# Nanobody edits at the interface with a DUF3426 domain-containing protein

Target, a DUF3426 domain-containing protein from unclassified Candidatus Omnitrophota: MDFESFPDIENFQKLPHQVLIKGGVPSYESGKGAELRGIVINNIGNQIGQLRVHLVLFDENRIPVFSTSAVPEPSVLPQGGIGAFMFELKDYPKAIEDHYLYTSWRFQDE

Starting nanobody, numbered sequentially along the chain: QVQLQESGGGLVQPGGSLRLSCAASGRDFSTYDMGWFRQAPGKGREFVASIGAVYGSTDYTDSVKGRFTISRDNAKNTMYLQMNNLKPEDTATYYCARWKLFDSSGKFRLDAHWGQGTQVTVSS

Structure prediction before any mutation:
Amino acid sequence: MDFESFPDIENFQKLPHQVLIKGGVPSYESGKGAELRGIVINNIGNQIGQLRVHLVLFDENRIPVFSTSAVPEPSVLPQGGIGAFMFELKDYPKAIEDHYLYTSWRFQDE
Amino acid sequence: QVQLQESGGGLVQPGGSLRLSCAASGRDFSTYDMGWFRQAPGKGREFVASIGAVYGSTDYTDSVKGRFTISRDNAKNTMYLQMNNLKPEDTATYYCARWKLFDSSGKFRLDAHWGQGTQVTVSS
Repeated sequence: MDFESFPDIENFQKLPHQVLIKGGVPSYESGKGAELRGIVINNIGNQIGQLRVHLVLFDENRIPVFSTSAVPEPSVLPQGGIGAFMFELKDYPKAIEDHYLYTSWRFQDE
Repeated sequence: QVQLQESGGGLVQPGGSLRLSCAASGRDFSTYDMGWFRQAPGKGREFVASIGAVYGSTDYTDSVKGRFTISRDNAKNTMYLQMNNLKPEDTATYYCARWKLFDSSGKFRLDAHWGQGTQVTVSS
């Protein structure tokens, strides 16, 4: 099988993820910040690394008002592995109405 | 030391039912979230279902919603997966897992454990 039969590395990393996020129900209050925690699951056939969970927060007009990221623990996940993440954003001054979570990662040799 | 022991797997015809059990040794069973994962031949391990420690809140992968039910009995230190209307694509090794996000000192740290797996085969 040659490499022209597969997406390039950049496009492969942008495909719909089989790195699942579970939990992450936010608690947020205007002027006091946001807390969100959960797990990521490597639902892919290979080990992954350079794993980050990204958080975007939105106001009532669906305008993104803040973004950040966290490295799960552990940050290298074998097939079927679980990592924990937590966001604790204190003293955030803007009203927060919604959030979005996503992951970035790369395959990593075992 | 903590052990998770799955049981209840077997061979069943399409449309049949099985109930998996995951027995945990040790104390503090009620403080762990728990779940079931599965791995079919030639595929990666995938999430199936989870149940929360505090309210028993459940979550399921789409392909099993309406057919599988996860539950737990904290008095017996046991989690269950009731699998109804089984299909050939449900054939896999099923693993139980448990995890919590804070250690006994209150520090953020993943504390996760896995069972050895039990085989479920759905074949006519």

Every structure and binding outcome here is a computational prediction, not a measurement.

## CDR3 and the target's I82–M86 strand

Placing D59E/L101Q/F108N in the starting design shifts predicted binding unfavorably. Originally, binder D59 in CDR2 forms a salt bridge with target K22, while in CDR3, L101 packs against target R37, G38 and A84, and F108 covers A84, F85 and M86. The mutant has no reliable pose. Polar amides may be poor substitutes for those two hydrophobic side chains, though the edits can't be judged separately.

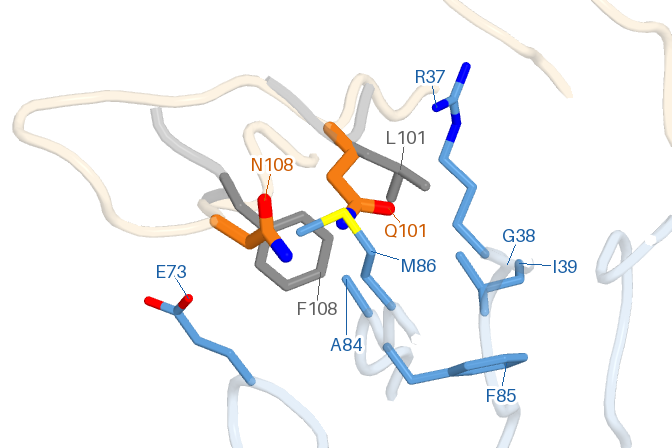
L101Q and F108N laid onto the earlier pose near R37 and A84–M86, with old side chains gray, new ones orange and target residues blue. Here and below, any dashes link polar atoms that lie close in one sampled model; a bond that most other predictions lack is treated as absent in the text.

Set against the starting design, F108M/R109E/L110I is predicted to bind less well. Binder L110 normally lies on target I82, G83 and A84, beside the patch F108 covers, and R109 has no consistent partner. The edits reshape two packing residues and reverse the charge between them. With the resulting pose uncertain, I can't single out a cause.

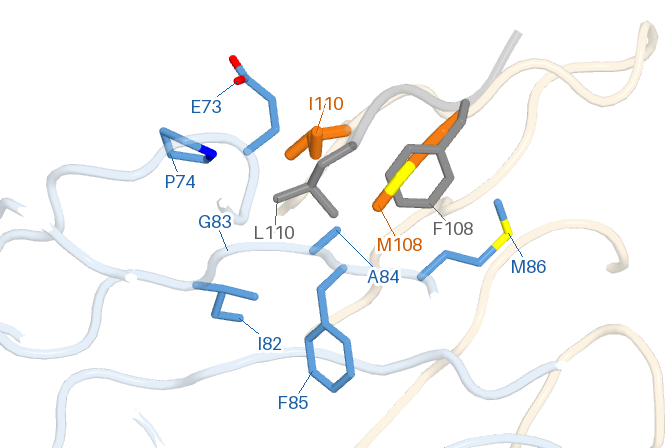
L110I and F108M near target I82–M86.

L101Y/F108L/L110S yields a binder expected to grip less firmly than the starting design, again without a trustworthy pose. All three original side chains touch target A84. Enlarging one, shrinking another and swapping the third for a small polar serine plausibly disrupts their shared fit.

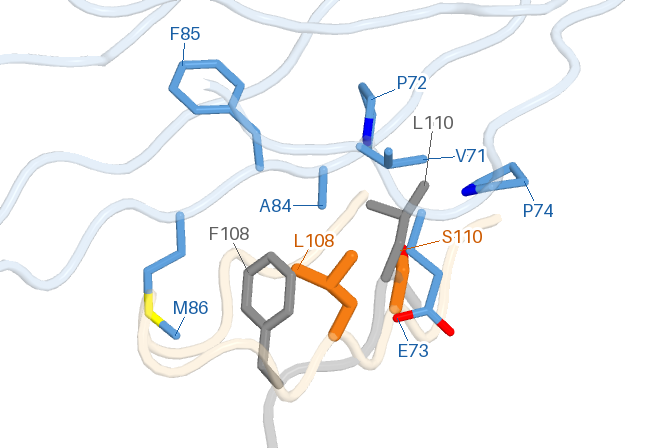
L110S and F108L laid onto the earlier pose near target E73, P74 and A84–M86.

For A112V, the call is that predicted binding goes up. Binder A112, late in CDR3, makes no lasting contact, whereas valine just grazes target I82. A little more hydrocarbon suits that nonpolar neighbor, although so light a contact may not be the whole explanation. This becomes the best design so far.

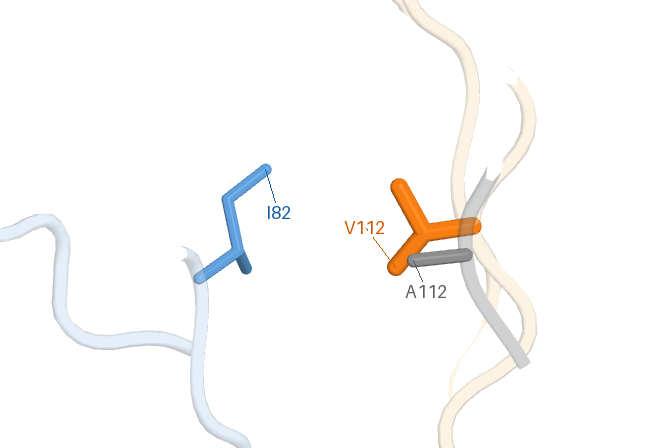
A112V beside target I82.

## CDR2 and target K22

Per the model, S50E enhances recognition of the target. Binder S50 has no regular partner, but the longer glutamate lies against target K22 and forms a salt bridge with it. The likely benefit is a second negative charge, alongside binder D59, within reach of the lysine's positive tip. E50 is carried forward with V112.

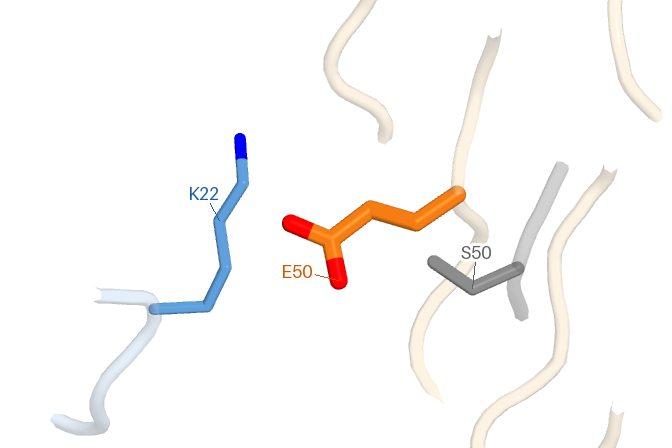
S50E beside target K22.

## CDR3 around target M86

After F108K, the binder is predicted to lose a great deal of affinity relative to the best design so far. The phenyl ring's packing on target A84, F85 and M86 gives way to an uncertain pose. A charged amine is costly to bury, which probably makes lysine a poor match for this nonpolar patch.

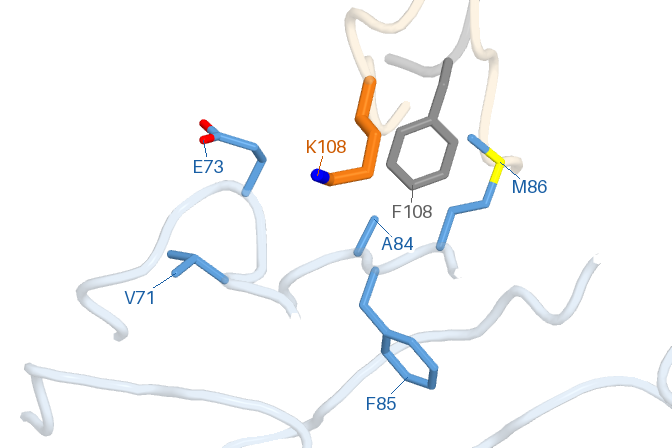
F108K near target A84, F85 and M86.

Placed in the best design so far, F108I/R109K/D111E leaves predicted binding about where it was. Isoleucine keeps the ring's partners, target A84, F85 and M86, and also reaches R37. K109 brushes A84 where arginine had no stable contact, and position 111 stays unengaged. Meanwhile, binder F102 loses its packing on target R37 and M86, so gains and losses may cancel. The edits are not kept.

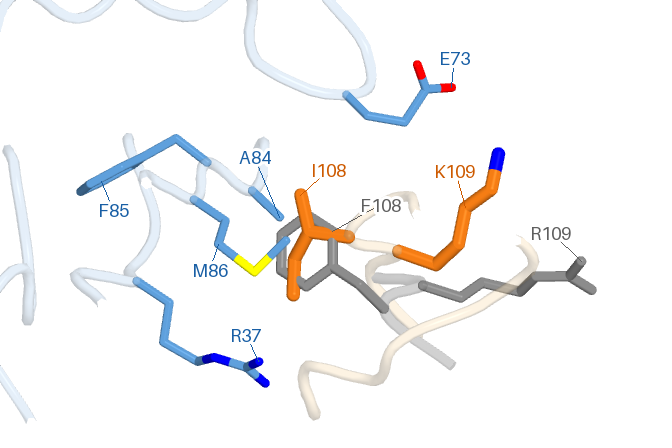
F108I and R109K near target R37 and A84–M86.

The F108L mutant is predicted to bind far more weakly than the best design so far. The contacts with target A84, F85 and M86 give way to no dependable pose. Leucine and isoleucine are the same size but branch at different carbons, so the contrast with the previous mutant suggests that shape matters here as well as hydrophobicity.

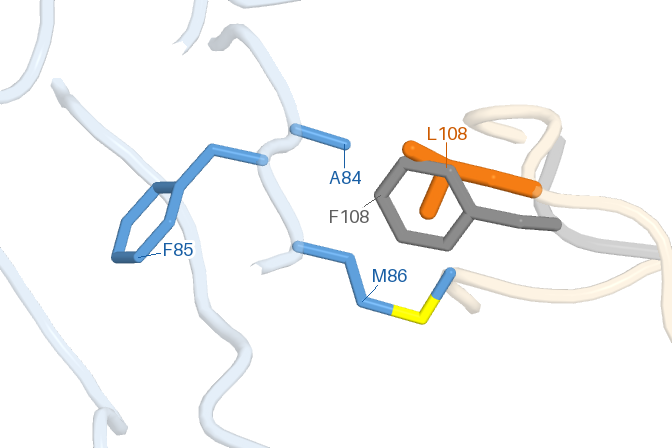
F108L near target A84, F85 and M86.

K100R/D103V/F108I yields a binder expected to grip more firmly than the best design so far. Binder D103 has no steady contact, but valine packs against target M86, a natural partner for a nonpolar side chain. I108 again adds R37 to the A84–M86 patch, binder L101 gains target I39, and position 100 remains without a partner. F102 again leaves R37 and M86, but this time V103 may make up for it. All three edits are kept, and the credit belongs to the set.

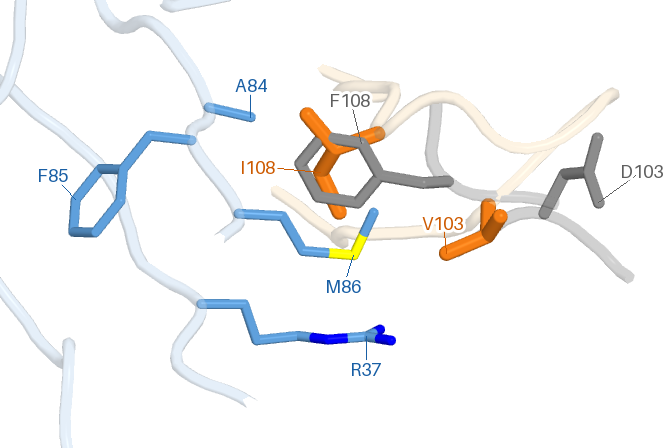
F108I and D103V against target R37 and A84–M86.

For the reversion I108F, predicted binding is sharply down from that new best. Phenylalanine touches the same target residues as isoleucine: R37, A84, F85 and M86. The losses are elsewhere, as binder V103 leaves M86 and framework G44 loses a backbone hydrogen bond to target Q79. The bulkier ring, acceptable in the earlier loop, may push this version out of position. Isoleucine matters in this setting, and it stays.

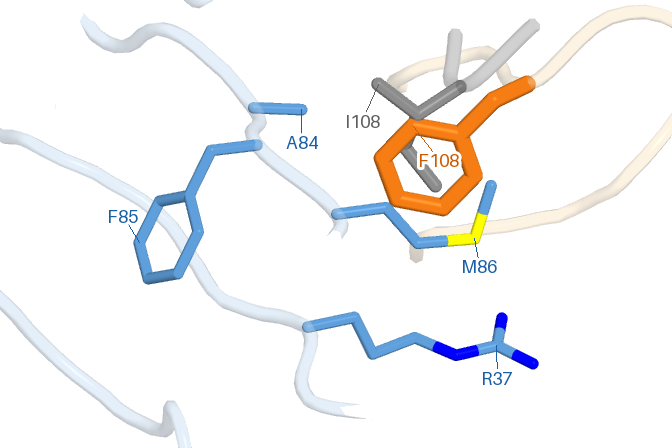
I108F against target R37 and A84–M86.

## CDR3 and the target's R37–I39 strand

Per the model, W99Y/V103Y/R109Y severely impairs recognition compared with the best design so far. Beforehand, binder W99 spans target I39 and I82, V103 rests on M86, and R109 skims A84. No convincing pose remains. Tyrosine offers less nonpolar surface than tryptophan and is much bulkier than valine, and either mismatch could contribute.

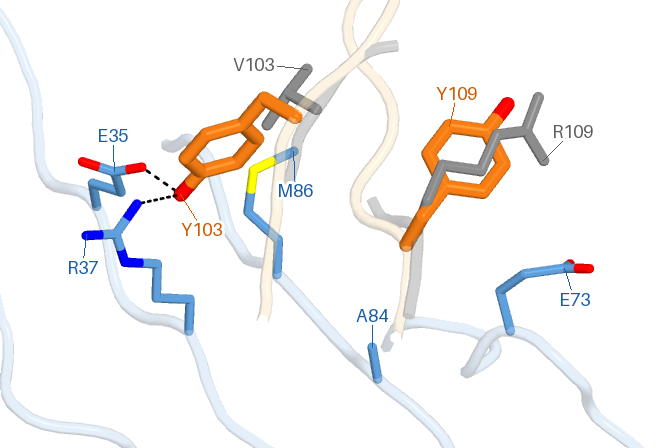
V103Y and R109Y near target R37, A84 and M86.

After W99F/L101E/G106A, a large loss in affinity is predicted relative to the best design so far, and the pose is unresolved. The edits shrink the ring spanning target I39 and I82, put a charge where leucine covers R37, G38, I39 and A84, and add a methyl to a glycine that grazes M86. Glutamate might seem a good partner for R37, but the rest of that pocket is largely nonpolar and probably disfavors it.

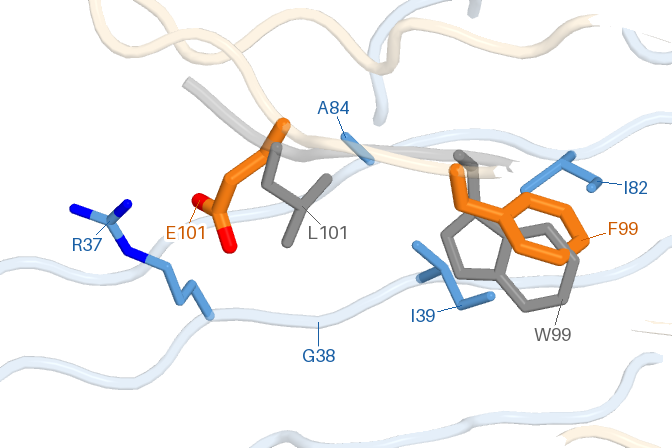
L101E and W99F laid onto the earlier pose near target R37–I39, I82 and A84.

Putting E50S/L101F/I108L into the best design so far shifts predicted binding strongly for the worse, with no credible pose. Serine cannot keep the salt bridge to target K22, phenylalanine adds bulk against R37–I39, and leucine changes the branching over A84–M86. Earlier single edits argue against both S50 and L108, so this says little about F101 itself.

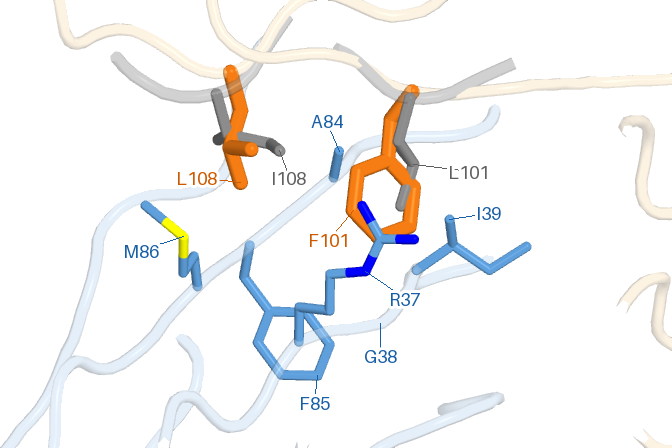
L101F and I108L near target R37–I39 and A84–M86.

Compared with the best design so far, L101Y has inferior predicted binding. Tyrosine retains leucine's contacts with target R37, G38 and I39 but misses A84, and binder I108 loses R37. A rigid ring seems less able to settle between the two target strands without disturbing its neighbors.

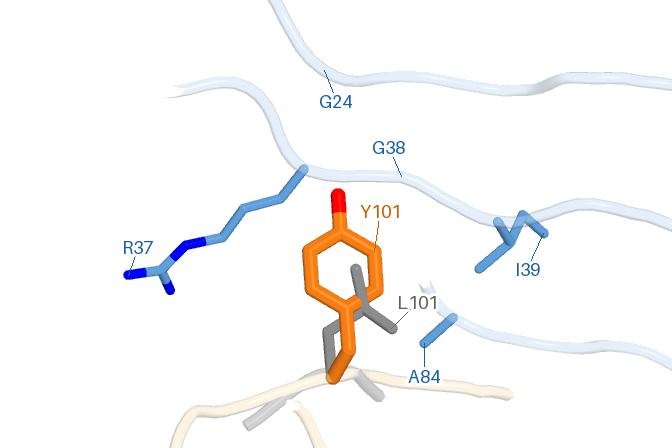
L101Y near target R37–I39 and A84.

L101M/S105D/L110I yields a binder predicted to grip more firmly than the best design so far. Methionine keeps all of leucine's partners, target R37, G38, I39 and A84, perhaps helped by its flexible, unbranched chain. Position 105 has no steady contact before or after. I110 keeps A84 but gives up I82 and G83, while binder V112 now packs properly against I82. These contacts don't reveal which edit helps, and all three are carried forward.

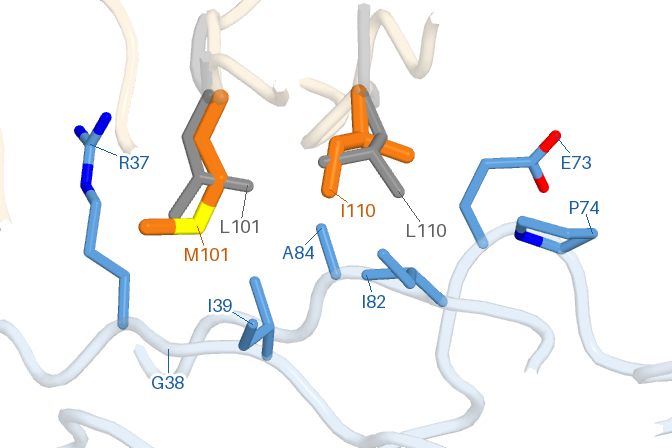
L101M and L110I near target R37–I39, I82 and A84.

## Around target A84 and I82

For E50D/G106L/I110Q, predicted binding is far below that of the best design so far, and the pose can't be trusted. Aspartate shortens the reach to target K22, leucine adds bulk where glycine skims M86, and glutamine replaces nonpolar packing on A84 with an amide. Any of these could be responsible.

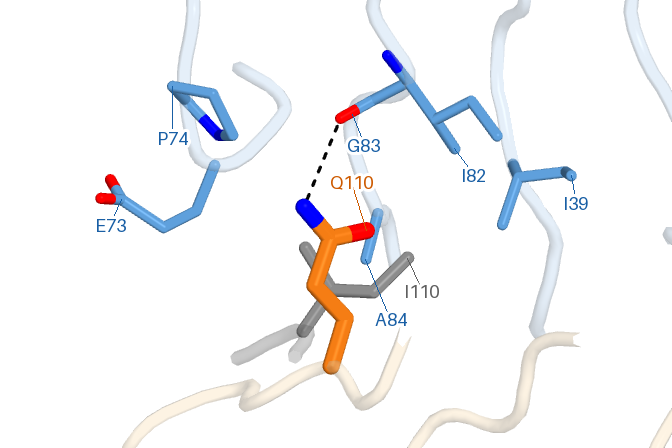
I110Q near target I82, G83 and A84.

Per the model, V112Y greatly impairs recognition relative to the best design so far. Valine sits against target I82, whereas tyrosine only grazes it, and binder E50 loses its salt bridge to target K22. The large ring may shift the whole binder. Together with the alanine result, this suggests that position 112 prefers moderate bulk, and valine stays.

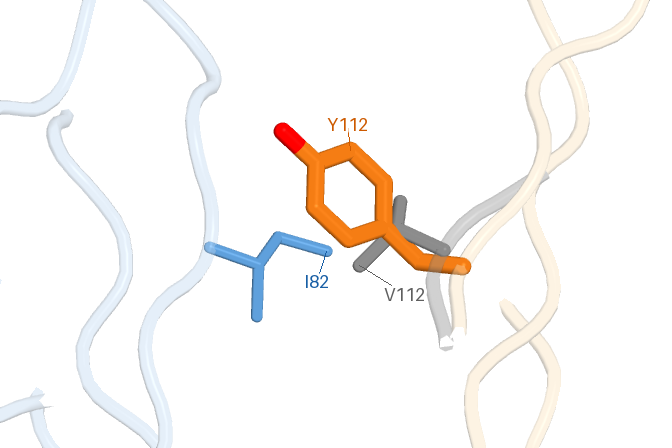
V112Y beside target I82.

## What this target wants

The best design overall carries S50E/K100R/L101M/D103V/S105D/F108I/L110I/A112V. It has a confidently modelled interface and is predicted to bind far better than the starting nanobody.

Final sequence: QVQLQESGGGLVQPGGSLRLSCAASGRDFSTYDMGWFRQAPGKGREFVAEIGAVYGSTDYTDSVKGRFTISRDNAKNTMYLQMNNLKPEDTATYYCARWRMFVSDGKIRIDVHWGQGTQVTVSS

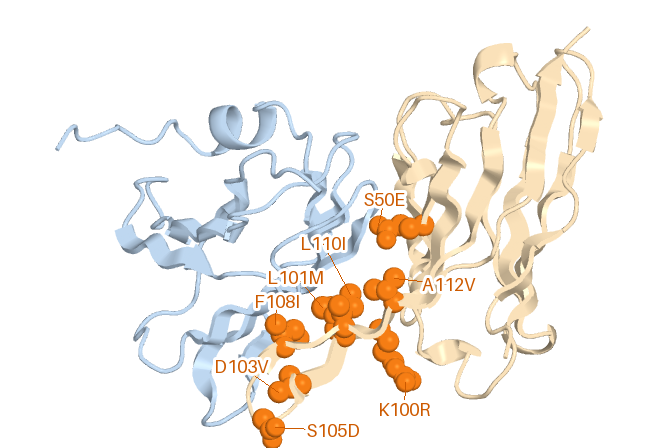
The final complex, with the target pale blue, the binder pale orange and side chains that differ from the start as orange spheres.

The predictions favor closely fitted hydrophobic side chains across the target's R37–I39 and I82–M86 strands. In CDR3, that means isoleucine at 108 over R37 and A84–M86, valine at 112 on I82, and methionine or leucine at 101 between the strands. W99 on I39 and I82, V103 on M86 and I110 on A84 complete the surface, though none is tested alone.

The framework contributes too, with its residues unedited throughout. Binder F37 packs against target I41, G80 and I82, and W114 against I82. F47 covers L20, K22 and I41 and makes a backbone hydrogen bond to N43. At target K22, the predictions favor acidic partners, supplied by binder E50 and D59.

The clearest things to avoid, by prediction, are lysine or leucine at 108, phenylalanine there once the loop carries R100 and V103, and tyrosine at 101 or 112. Polar replacements at 101 and 110 and smaller rings at 99 also look unfavorable, but that evidence comes only from combined edits.